We start from a nanobody of 113 residues, and our target is an acyl carrier protein from Saccharopolyspora erythraea. How does the nanobody sit on it? The prediction settles on no reliable placement, so we begin without contacts we can trust.

Here is the target: MDRKEIFERIEQVLAEQLGIPAEQITEEADLREDLGMDSLDLVELVSALEDEVGMRVEQSQLEGIETVGHVMELTLDLVARLATASAADKPEAAS

And here is the starting nanobody: QVQLQESGGGLVQPGGSLRLSCAASGTIGRNNDMGWYRQAPGKERELVASIIRGWLKVYAESVEGRFTISRDNVKNTLYLQMNSLKPEDTAMYYCRDDDTGSWGQGTQVTVSS

Structure prediction before any mutation:
């Protein structure tokens, strides 16, 4: 998954599960102040992403997640680690 | 060039605990991105737990709640506390520095009654 695909998935979860209009969603948007999310909403967003990637994030670490961009970087990091594990002896970036 | 040495593996009964250590030396990655991977005989290597960007801890679903990853940045040592061990956890456990791509030689964990 690339950055654009990840943003679209986060936007979809925010709209479908939390009712947040797409026009409010930018990478710079603050989850609490701009999007009106509380701590339960953040857990729900992260849980949906955990189900997508099959990894569990330690909940005490969610306090460092403030913006949509932070959620995007978390997801990028998880996808990269899963790719590394499944391709253990594979050369880095073939092109 | 980073050099990684795992230790702490061994034979343990189901329900037991082990603490793995991975000592890093040499040229160490700047972001402190390190993880534990494991490979059982005849299976592909899988991610067990990782620290992302030096702070974010993630776990495979199969070990969540039982294993705890941690790091001592002063000693440049990565730990894996493994509790409530099951026969399915039997594998060679490898430390990896995800910044440099370097692997340790592994430490064997065997959970057997």
């Amino acid at each position: 998954m690339d950055r654009k695909e990840i943003f679209e998935r986060i936007e979809q979860v925010l709209a479908e599960q939390l009712g947040i209009p797409a026009e409010q969603i930018t990478e710079e948007a603050d989850l609490r102040e701009d999007l009106g999310m509380d701590s339960l909403d953040l857990v729900e967003l992260v849980s949906a992403l955990e189900d997508e990637v099959g990894m569990r994030v330690e909940q005490s670490q969610l306090e460092g997640i403030e913006t949509v961009g932070h959620v995007m970087e978390l997801t990028l990091d998880l996808v990269a680690r899963l790719a590394t594990a499944s391709a253990a002896d594979k050369p880095e970036a073939a092109s | 060039q980073v050099q990684l040495q795992e230790s702490g593996g061994g034979l343990v009964q189901p329900g037991g605990s082990l603490r793995l250590s991975c000592a890093a030396s040499g040229t160490i990655g700047r972001n402190n991105d390190m993880g534990w991977y494991r490979q059982a005989p005849g299976k592909e290597r899988e991610l067990v737990a990782s620290i992302i960007r030096g702070w974010l801890k993630v776990y495979a679903e199969s070990v969540e709640g039982r294993f705890t990853i941690s790091r001592d940045n002063v000693k440049n040592t990565l730990y894996l506390q493994m509790n409530s061990l099951k026969p399915e956890d039997t594998a060679m456990y490898y430390c990896r520095d995800d910044d440099t791509g370097s692997w340790g030689q592994g430490t064997q964990v065997t959970v057997s009654s």

Every structure here is computed, and every change in binding is judged by how a structure prediction model scores the interface, with nothing measured at the bench. Residues are numbered sequentially along each chain, not by an antibody scheme. Each candidate is made from the running best, initially the starting design, and compared with it.

## Candidate 1

We mutate the binder's Ile52 to Pro in the CDR2 loop and Asp98 to Asn in CDR3. Neither original residue has a known partner. The modelled interaction gets weaker, and we keep the starting design. Proline constrains the backbone and asparagine removes a charge, but with the placement still uncertain, contacts cannot tell us which matters.

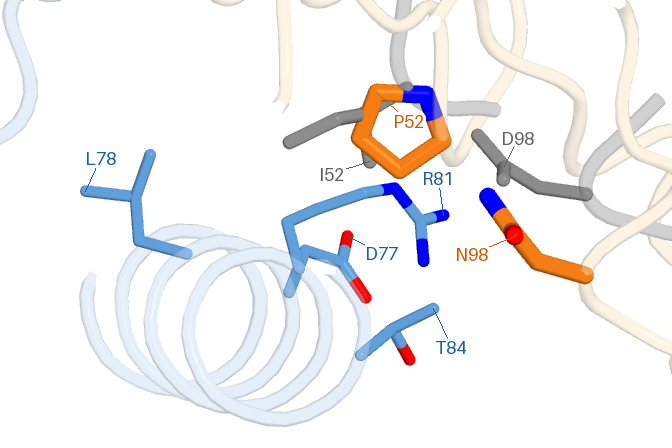
Ile52 to Pro and Asp98 to Asn, with old side chains in gray, new ones in orange, and target Asp77, Leu78, Arg81 and Thr84 in blue. Only one of the repeated predictions is pictured each time, with dashes for its possible hydrogen bonds; the discussion ignores those that don't recur across predictions.

## Candidate 2

Next is a single CDR2 mutation, Lys57 to Tyr, trading a flexible, positive side chain for an aromatic ring. By the score, the result is about level with the start, and we leave it behind. Removing the charge this way does not settle the nanobody on the target.

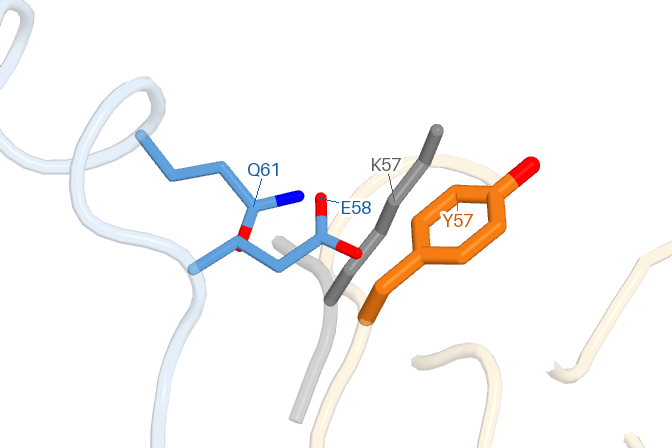
Lys57 to Tyr, with target Glu58 and Gln61.

## Candidate 3

Changing the binder's Ile51 to Gln puts a polar amide where a branched hydrocarbon was. This candidate is expected to be a weaker binder and is dropped. No dependable contacts explain it, though isoleucine may help support the base of CDR2.

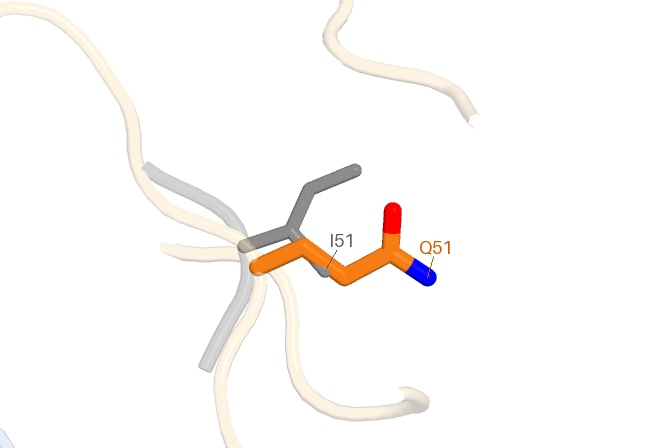
Ile51 to Gln, with no target residue near enough to draw.

## Candidate 4

Val58 to Ile enlarges a hydrophobic CDR2 side chain by one carbon. The modelled interaction stays much the same, as does the uncertainty about placement. That seems reasonable for so conservative a mutation, and valine remains.

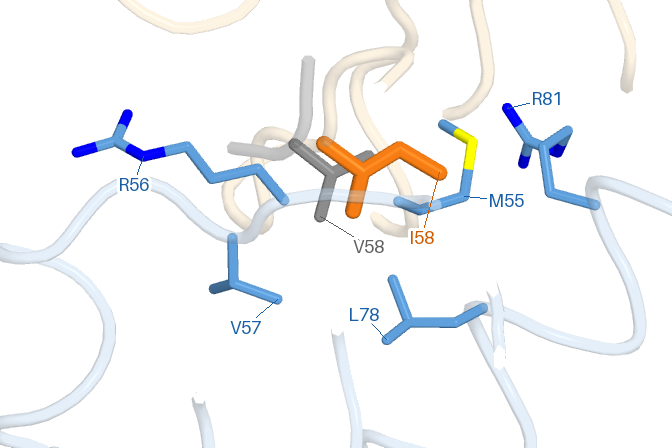
Val58 to Ile, with target Met55, Arg56, Val57, Leu78 and Arg81.

## Candidate 5

Three binder mutations come together: Ser50 to Trp, Trp55 to Leu and Asp98 to Glu. They add one large ring, remove another and lengthen an acid. The combination is inferior by the score, so we set it aside. Without a credible complex, we cannot divide the blame.

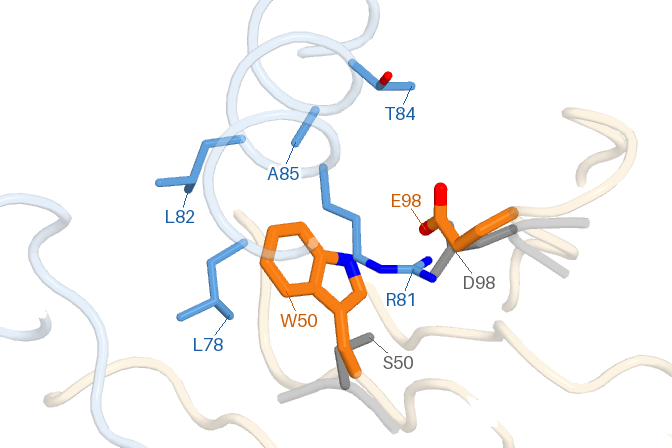
Ser50 to Trp and Asp98 to Glu, with target Leu78, Arg81, Leu82, Thr84 and Ala85.

## Candidate 6

In CDR2, Ile52 to Leu shifts a branch point, while Lys57 to Ile replaces a charge with hydrocarbon. We expect a weaker binder from this pair, and the starting design stays. The placement is unresolved, so a greasier loop is apparently not enough.

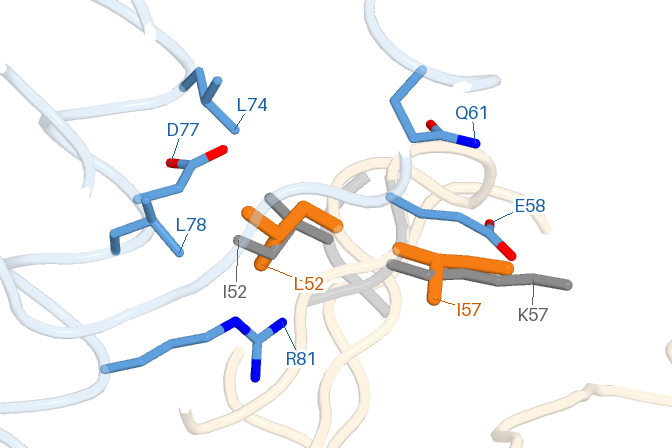
Lys57 to Ile and Ile52 to Leu, with target Glu58, Gln61, Leu74, Asp77, Leu78 and Arg81.

## Candidate 7

Now we take the binder's Ile51 to Arg, Ile52 to Trp and Val58 to Asp. The modelled interaction weakens, and none is kept. Two charges and a bulky ring may be poor substitutes for compact hydrophobic residues, but we have no trustworthy contacts to check that against.

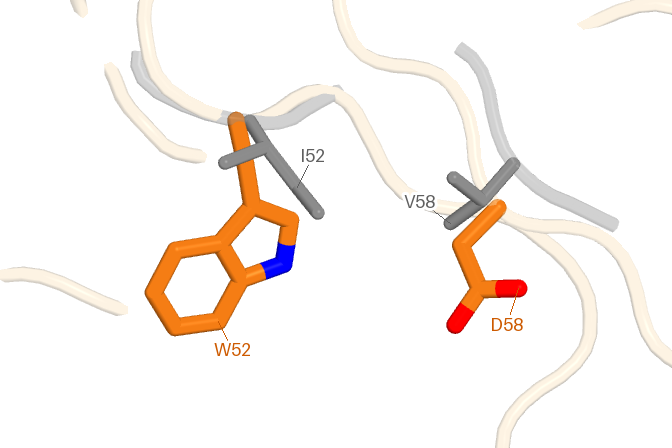
Ile52 to Trp and Val58 to Asp, with the old binder laid onto the new pose and no target residue close enough to draw.

## Candidate 8

Ile52 to Met and Val58 to His give CDR2 a more flexible side chain and a polar ring. By the score, this candidate is inferior to the start, which remains the running best. Its position on the target is too uncertain to suggest why.

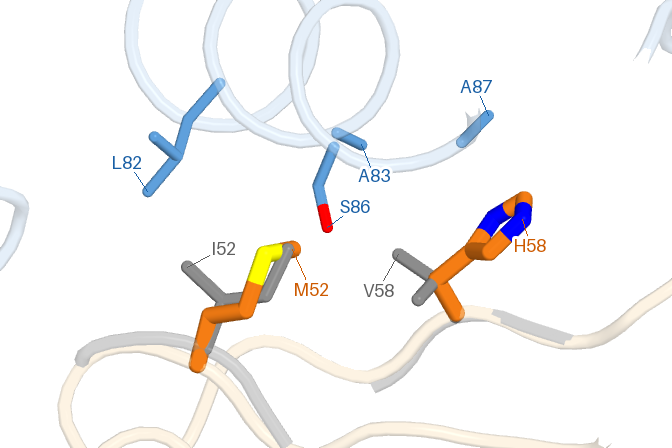
Val58 to His and Ile52 to Met, with the old binder overlaid on the new pose and target Leu82, Ala83, Ser86 and Ala87 shown.

## Candidate 9

Arg53 to Tyr and Lys57 to Gly remove two positive charges from CDR2, leaving a ring at one position and no side chain at the other. This candidate is expected to be a far stronger binder, and it becomes the running best.

We now have a placement we can read. The binder's Tyr53 hydrogen-bonds to the backbone of target His70 and Leu74 and rests against Glu73. The binder's Gly57 uses its backbone to hydrogen-bond with the backbone of target Glu58, and also with Gln61. Plausibly, glycine's small size and flexibility let the two main chains approach closely. The mutations arrive together, however, so neither gets sole credit.

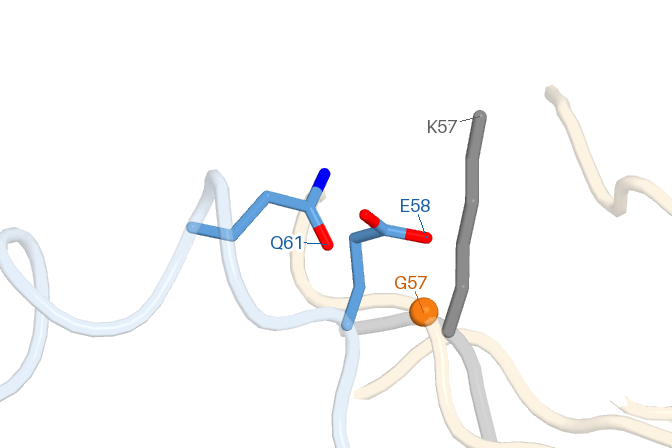
Lys57 to Gly, with target Glu58 and Gln61.

## Candidate 10

From this new base we mutate the binder's Tyr53 to Asn and Gly57 to Thr. The tyrosine touches target His70, Glu73 and Leu74, and the glycine bonds to Glu58 and Gln61. The modelled interaction gets weaker, so both mutations are discarded.

Asn53 only grazes target Glu73, Asp77 and Arg81. Thr57 keeps the backbone bonds and even adds hydrogen bonds to target Glu58 and Gln61. It also leans on that glutamine, which loses its packing with the binder's Trp55. The extra bonds may not repay the contacts lost around them.

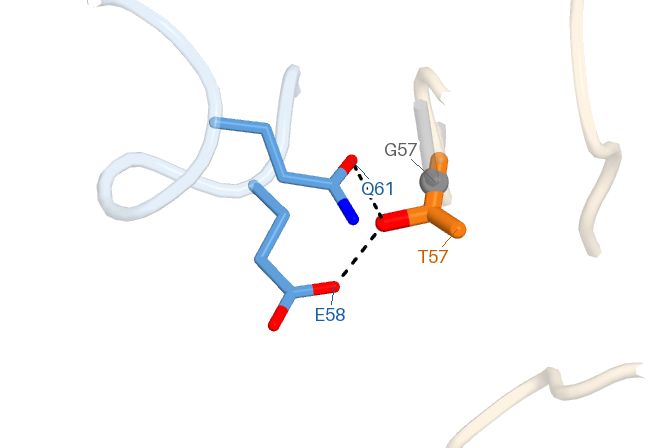
Gly57 to Thr, with target Glu58 and Gln61.

## Candidate 11

Here we change Asp33 to Ser in CDR1 and Tyr53 to His in CDR2. The aspartate forms a salt bridge with target Arg81 but lies near the like charge of Asp77, while the tyrosine holds the stretch around target Glu73. The score is essentially unchanged, and the running best stands.

Ser33 hydrogen-bonds to target Arg81, and His53 lies against target Glu73 and hydrogen-bonds to Asp77. Giving up both an attraction and a repulsion may roughly balance, with one ring standing in for another.

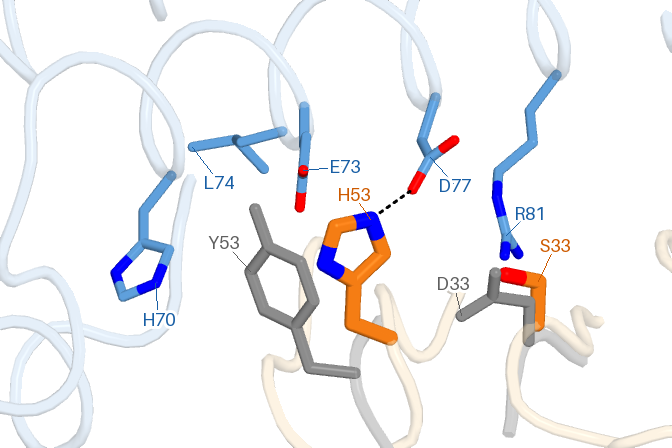
Tyr53 to His and Asp33 to Ser, with target His70, Glu73, Leu74, Asp77 and Arg81.

## Candidate 12

The binder mutations are Ile52 to Phe, Tyr53 to Val and Asp98 to Glu. On the target, the isoleucine touches Leu74 and Leu78, the tyrosine sits by Glu73, and the aspartate pairs with Arg81. This set is inferior by the score and goes no further.

Phe52 reaches more of the target, adding Asp77 and Arg81, but Val53 finds no steady partner. Glu98 still touches target Arg81 without the salt bridge, and the binder's Met34 loses its backbone bond to that arginine. The binder's Glu61 also comes near the like charge of target Asp51. These polar costs probably outweigh the wider packing.

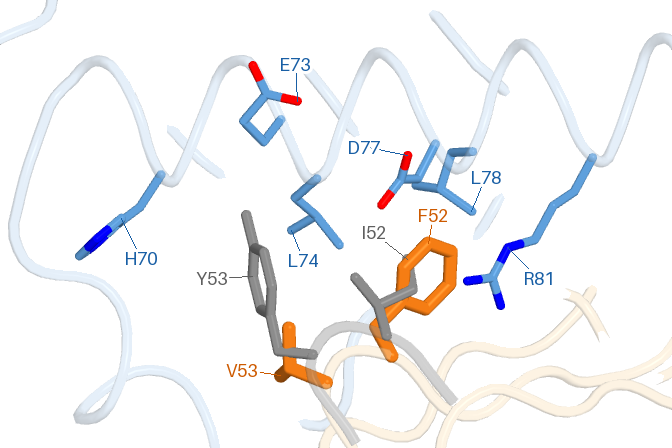
Ile52 to Phe and Tyr53 to Val, with target His70, Glu73, Leu74, Asp77, Leu78 and Arg81.

## Candidate 13

Within CDR2 we take Tyr53 to Lys, Leu56 to Tyr and Val58 to Ala. Besides the tyrosine's hold near target Glu73, this involves a largely hydrophobic patch: the leucine contacts target Val57, Gln61, Ile65 and Leu74, and the valine contacts target Val57 and Leu78. A weaker binder is expected, and the running best is unchanged.

Lys53 makes a salt bridge with target Asp77, and the binder's Tyr37 and Tyr59 gain contacts. But Tyr56 retains only target Gln61 and Leu74, Ala58 scarcely reaches the surface, and the binder's Met34 loses its bond to target Arg81. Poorer coverage of the hydrophobic patch is a likely cause.

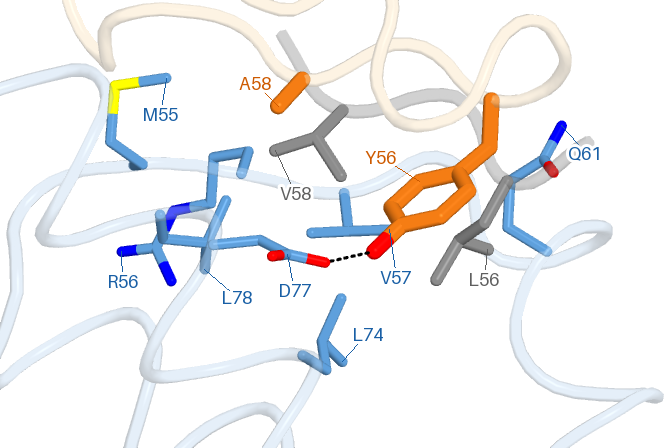
Leu56 to Tyr and Val58 to Ala, with target Met55, Arg56, Val57, Gln61, Leu74, Asp77 and Leu78.

## Candidate 14

We mutate the binder's Ser50 to Asp, Tyr53 to Pro and Gly57 to Leu. All three originals hydrogen-bond to the target: serine to Arg81, tyrosine to His70 and Leu74, and glycine to Glu58 and Gln61. The modelled interaction gets much weaker, and we drop the candidate.

The nanobody no longer has a reliable placement, so there are no new contacts to read. Proline may distort the loop, leucine may crowd the backbone pairing, or aspartate may be costly to bury even near an arginine.

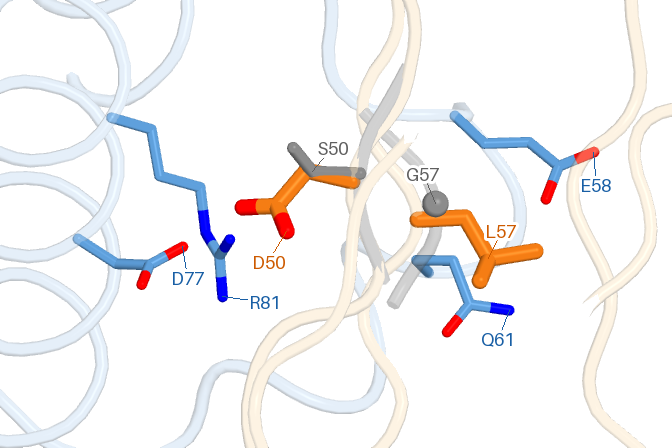
Gly57 to Leu and Ser50 to Asp, with target Glu58, Gln61, Asp77 and Arg81.

## Candidate 15

Ser50 to Ala removes the hydroxyl from a binder residue that both touches and hydrogen-bonds to target Arg81. The candidate is superior by the score and becomes the running best.

Ala50 still rests against that arginine, without the hydrogen bond. This mutation stands alone, so the credit is its own. Perhaps the serine's bond never repaid the cost of taking a hydroxyl out of water.

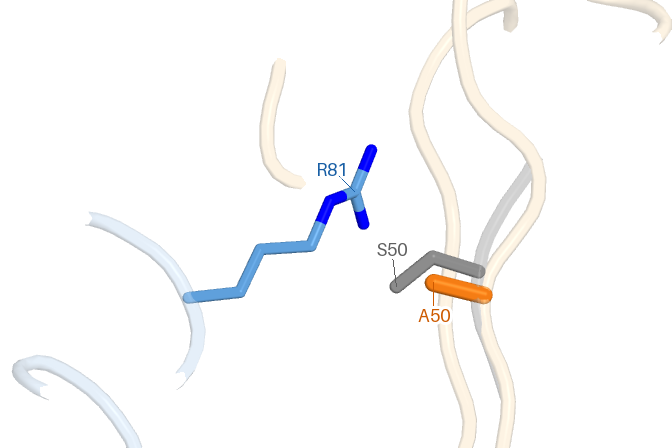
Ser50 to Ala, with target Arg81.

## Candidate 16

With Ala50 in place, we change Tyr53 to Arg in CDR2, plus Arg96 to His and Thr100 to Ser in CDR3. The tyrosine contacts target His70, Glu73 and Leu74, the old arginine touches target Thr84, and the threonine has no consistent partner. The modelled interaction gets far stronger, and all three are carried forward.

Arg53, the residue we started with, now forms salt bridges with target Glu73 and Asp77 and lies along Leu74. His96 still touches target Thr84, and Ser100 remains unengaged. Elsewhere, the binder's Asp33 gains packing against target Asp77 and Arg81, and its Tyr37 bonds to that arginine's backbone, while its Met34, Ala50 and Ile51 lose contacts with the same arginine. Bridging two acids a helical turn apart is an attractive explanation, though the CDR3 mutations may contribute.

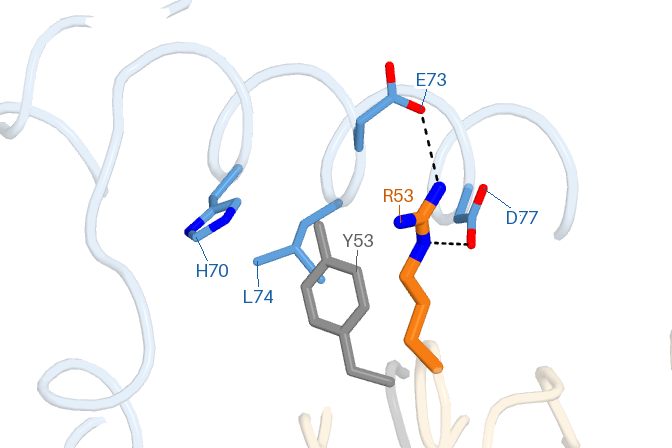
Tyr53 to Arg, with target His70, Glu73, Leu74 and Asp77.

## Candidate 17

Ile52 to Val, Leu56 to Ala and Tyr59 to Phe each trim a binder side chain. On the target, the isoleucine touches Leu74 and Asp77, the leucine touches Val57 and Leu74, and the tyrosine pairs backbone to backbone with Arg56. This candidate is expected to be a much weaker binder and is not kept.

The placement becomes uncertain again. Since phenylalanine can make the same backbone bond, lost packing around target Leu74 seems the likelier cause, but nothing isolates it.

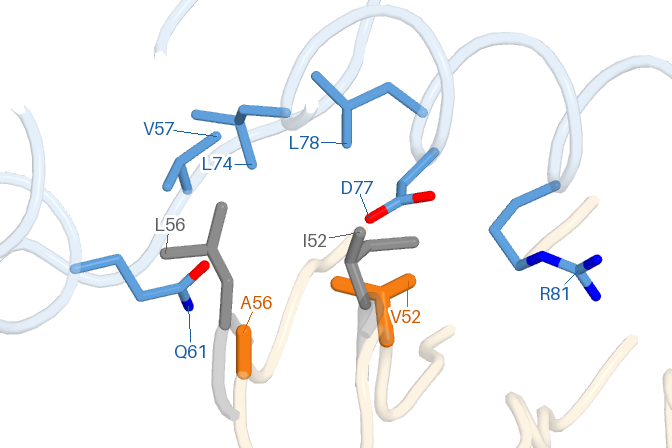
Ile52 to Val and Leu56 to Ala, with target Val57, Gln61, Leu74, Asp77, Leu78 and Arg81.

## What the predictions favor

The best design overall is candidate 16, far superior to the start by the score and with a confidently predicted interface. Its net mutations are Ser50 to Ala, Lys57 to Gly, Arg96 to His and Thr100 to Ser.

Here is its sequence: QVQLQESGGGLVQPGGSLRLSCAASGTIGRNNDMGWYRQAPGKERELVAAIIRGWLGVYAESVEGRFTISRDNVKNTLYLQMNSLKPEDTAMYYCHDDDSGSWGQGTQVTVSS

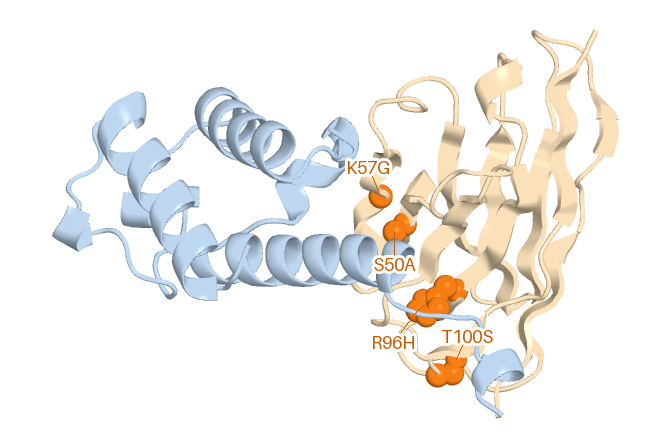
The whole final complex, with the target in pale blue, the binder in pale orange and the side chains that differ from the start as orange spheres.

So what does this target want? The predictions favor an interface carried largely by CDR2. The binder's Gly57 and Tyr59 pair with the backbone of target Glu58 and Arg56, while its hydrophobic Ile52, Trp55, Leu56 and Val58 cover the patch around target Val57, Leu74 and Leu78. At binder position 53, tyrosine and histidine both appear workable, but the best design has an arginine reaching target Glu73 and Asp77 together.

Around target Arg81, the favored arrangement has salt bridges from the binder's Asp33 and Asp98, though the first appears replaceable, and a small nonpolar residue at binder position 50. The binder's Tyr37, Leu47, His96 and Trp103 extend the contact along that helix, and its Glu61 pairs with target Arg56.

The predictions discourage proline in CDR2, replacing the binder's Gly57, making its Ile51 polar, and reshaping its hydrophobic residues at 52 and 56 or making 58 smaller or polar. Most of those warnings come from combined mutations, so treat them as guidance rather than verdicts on single residues.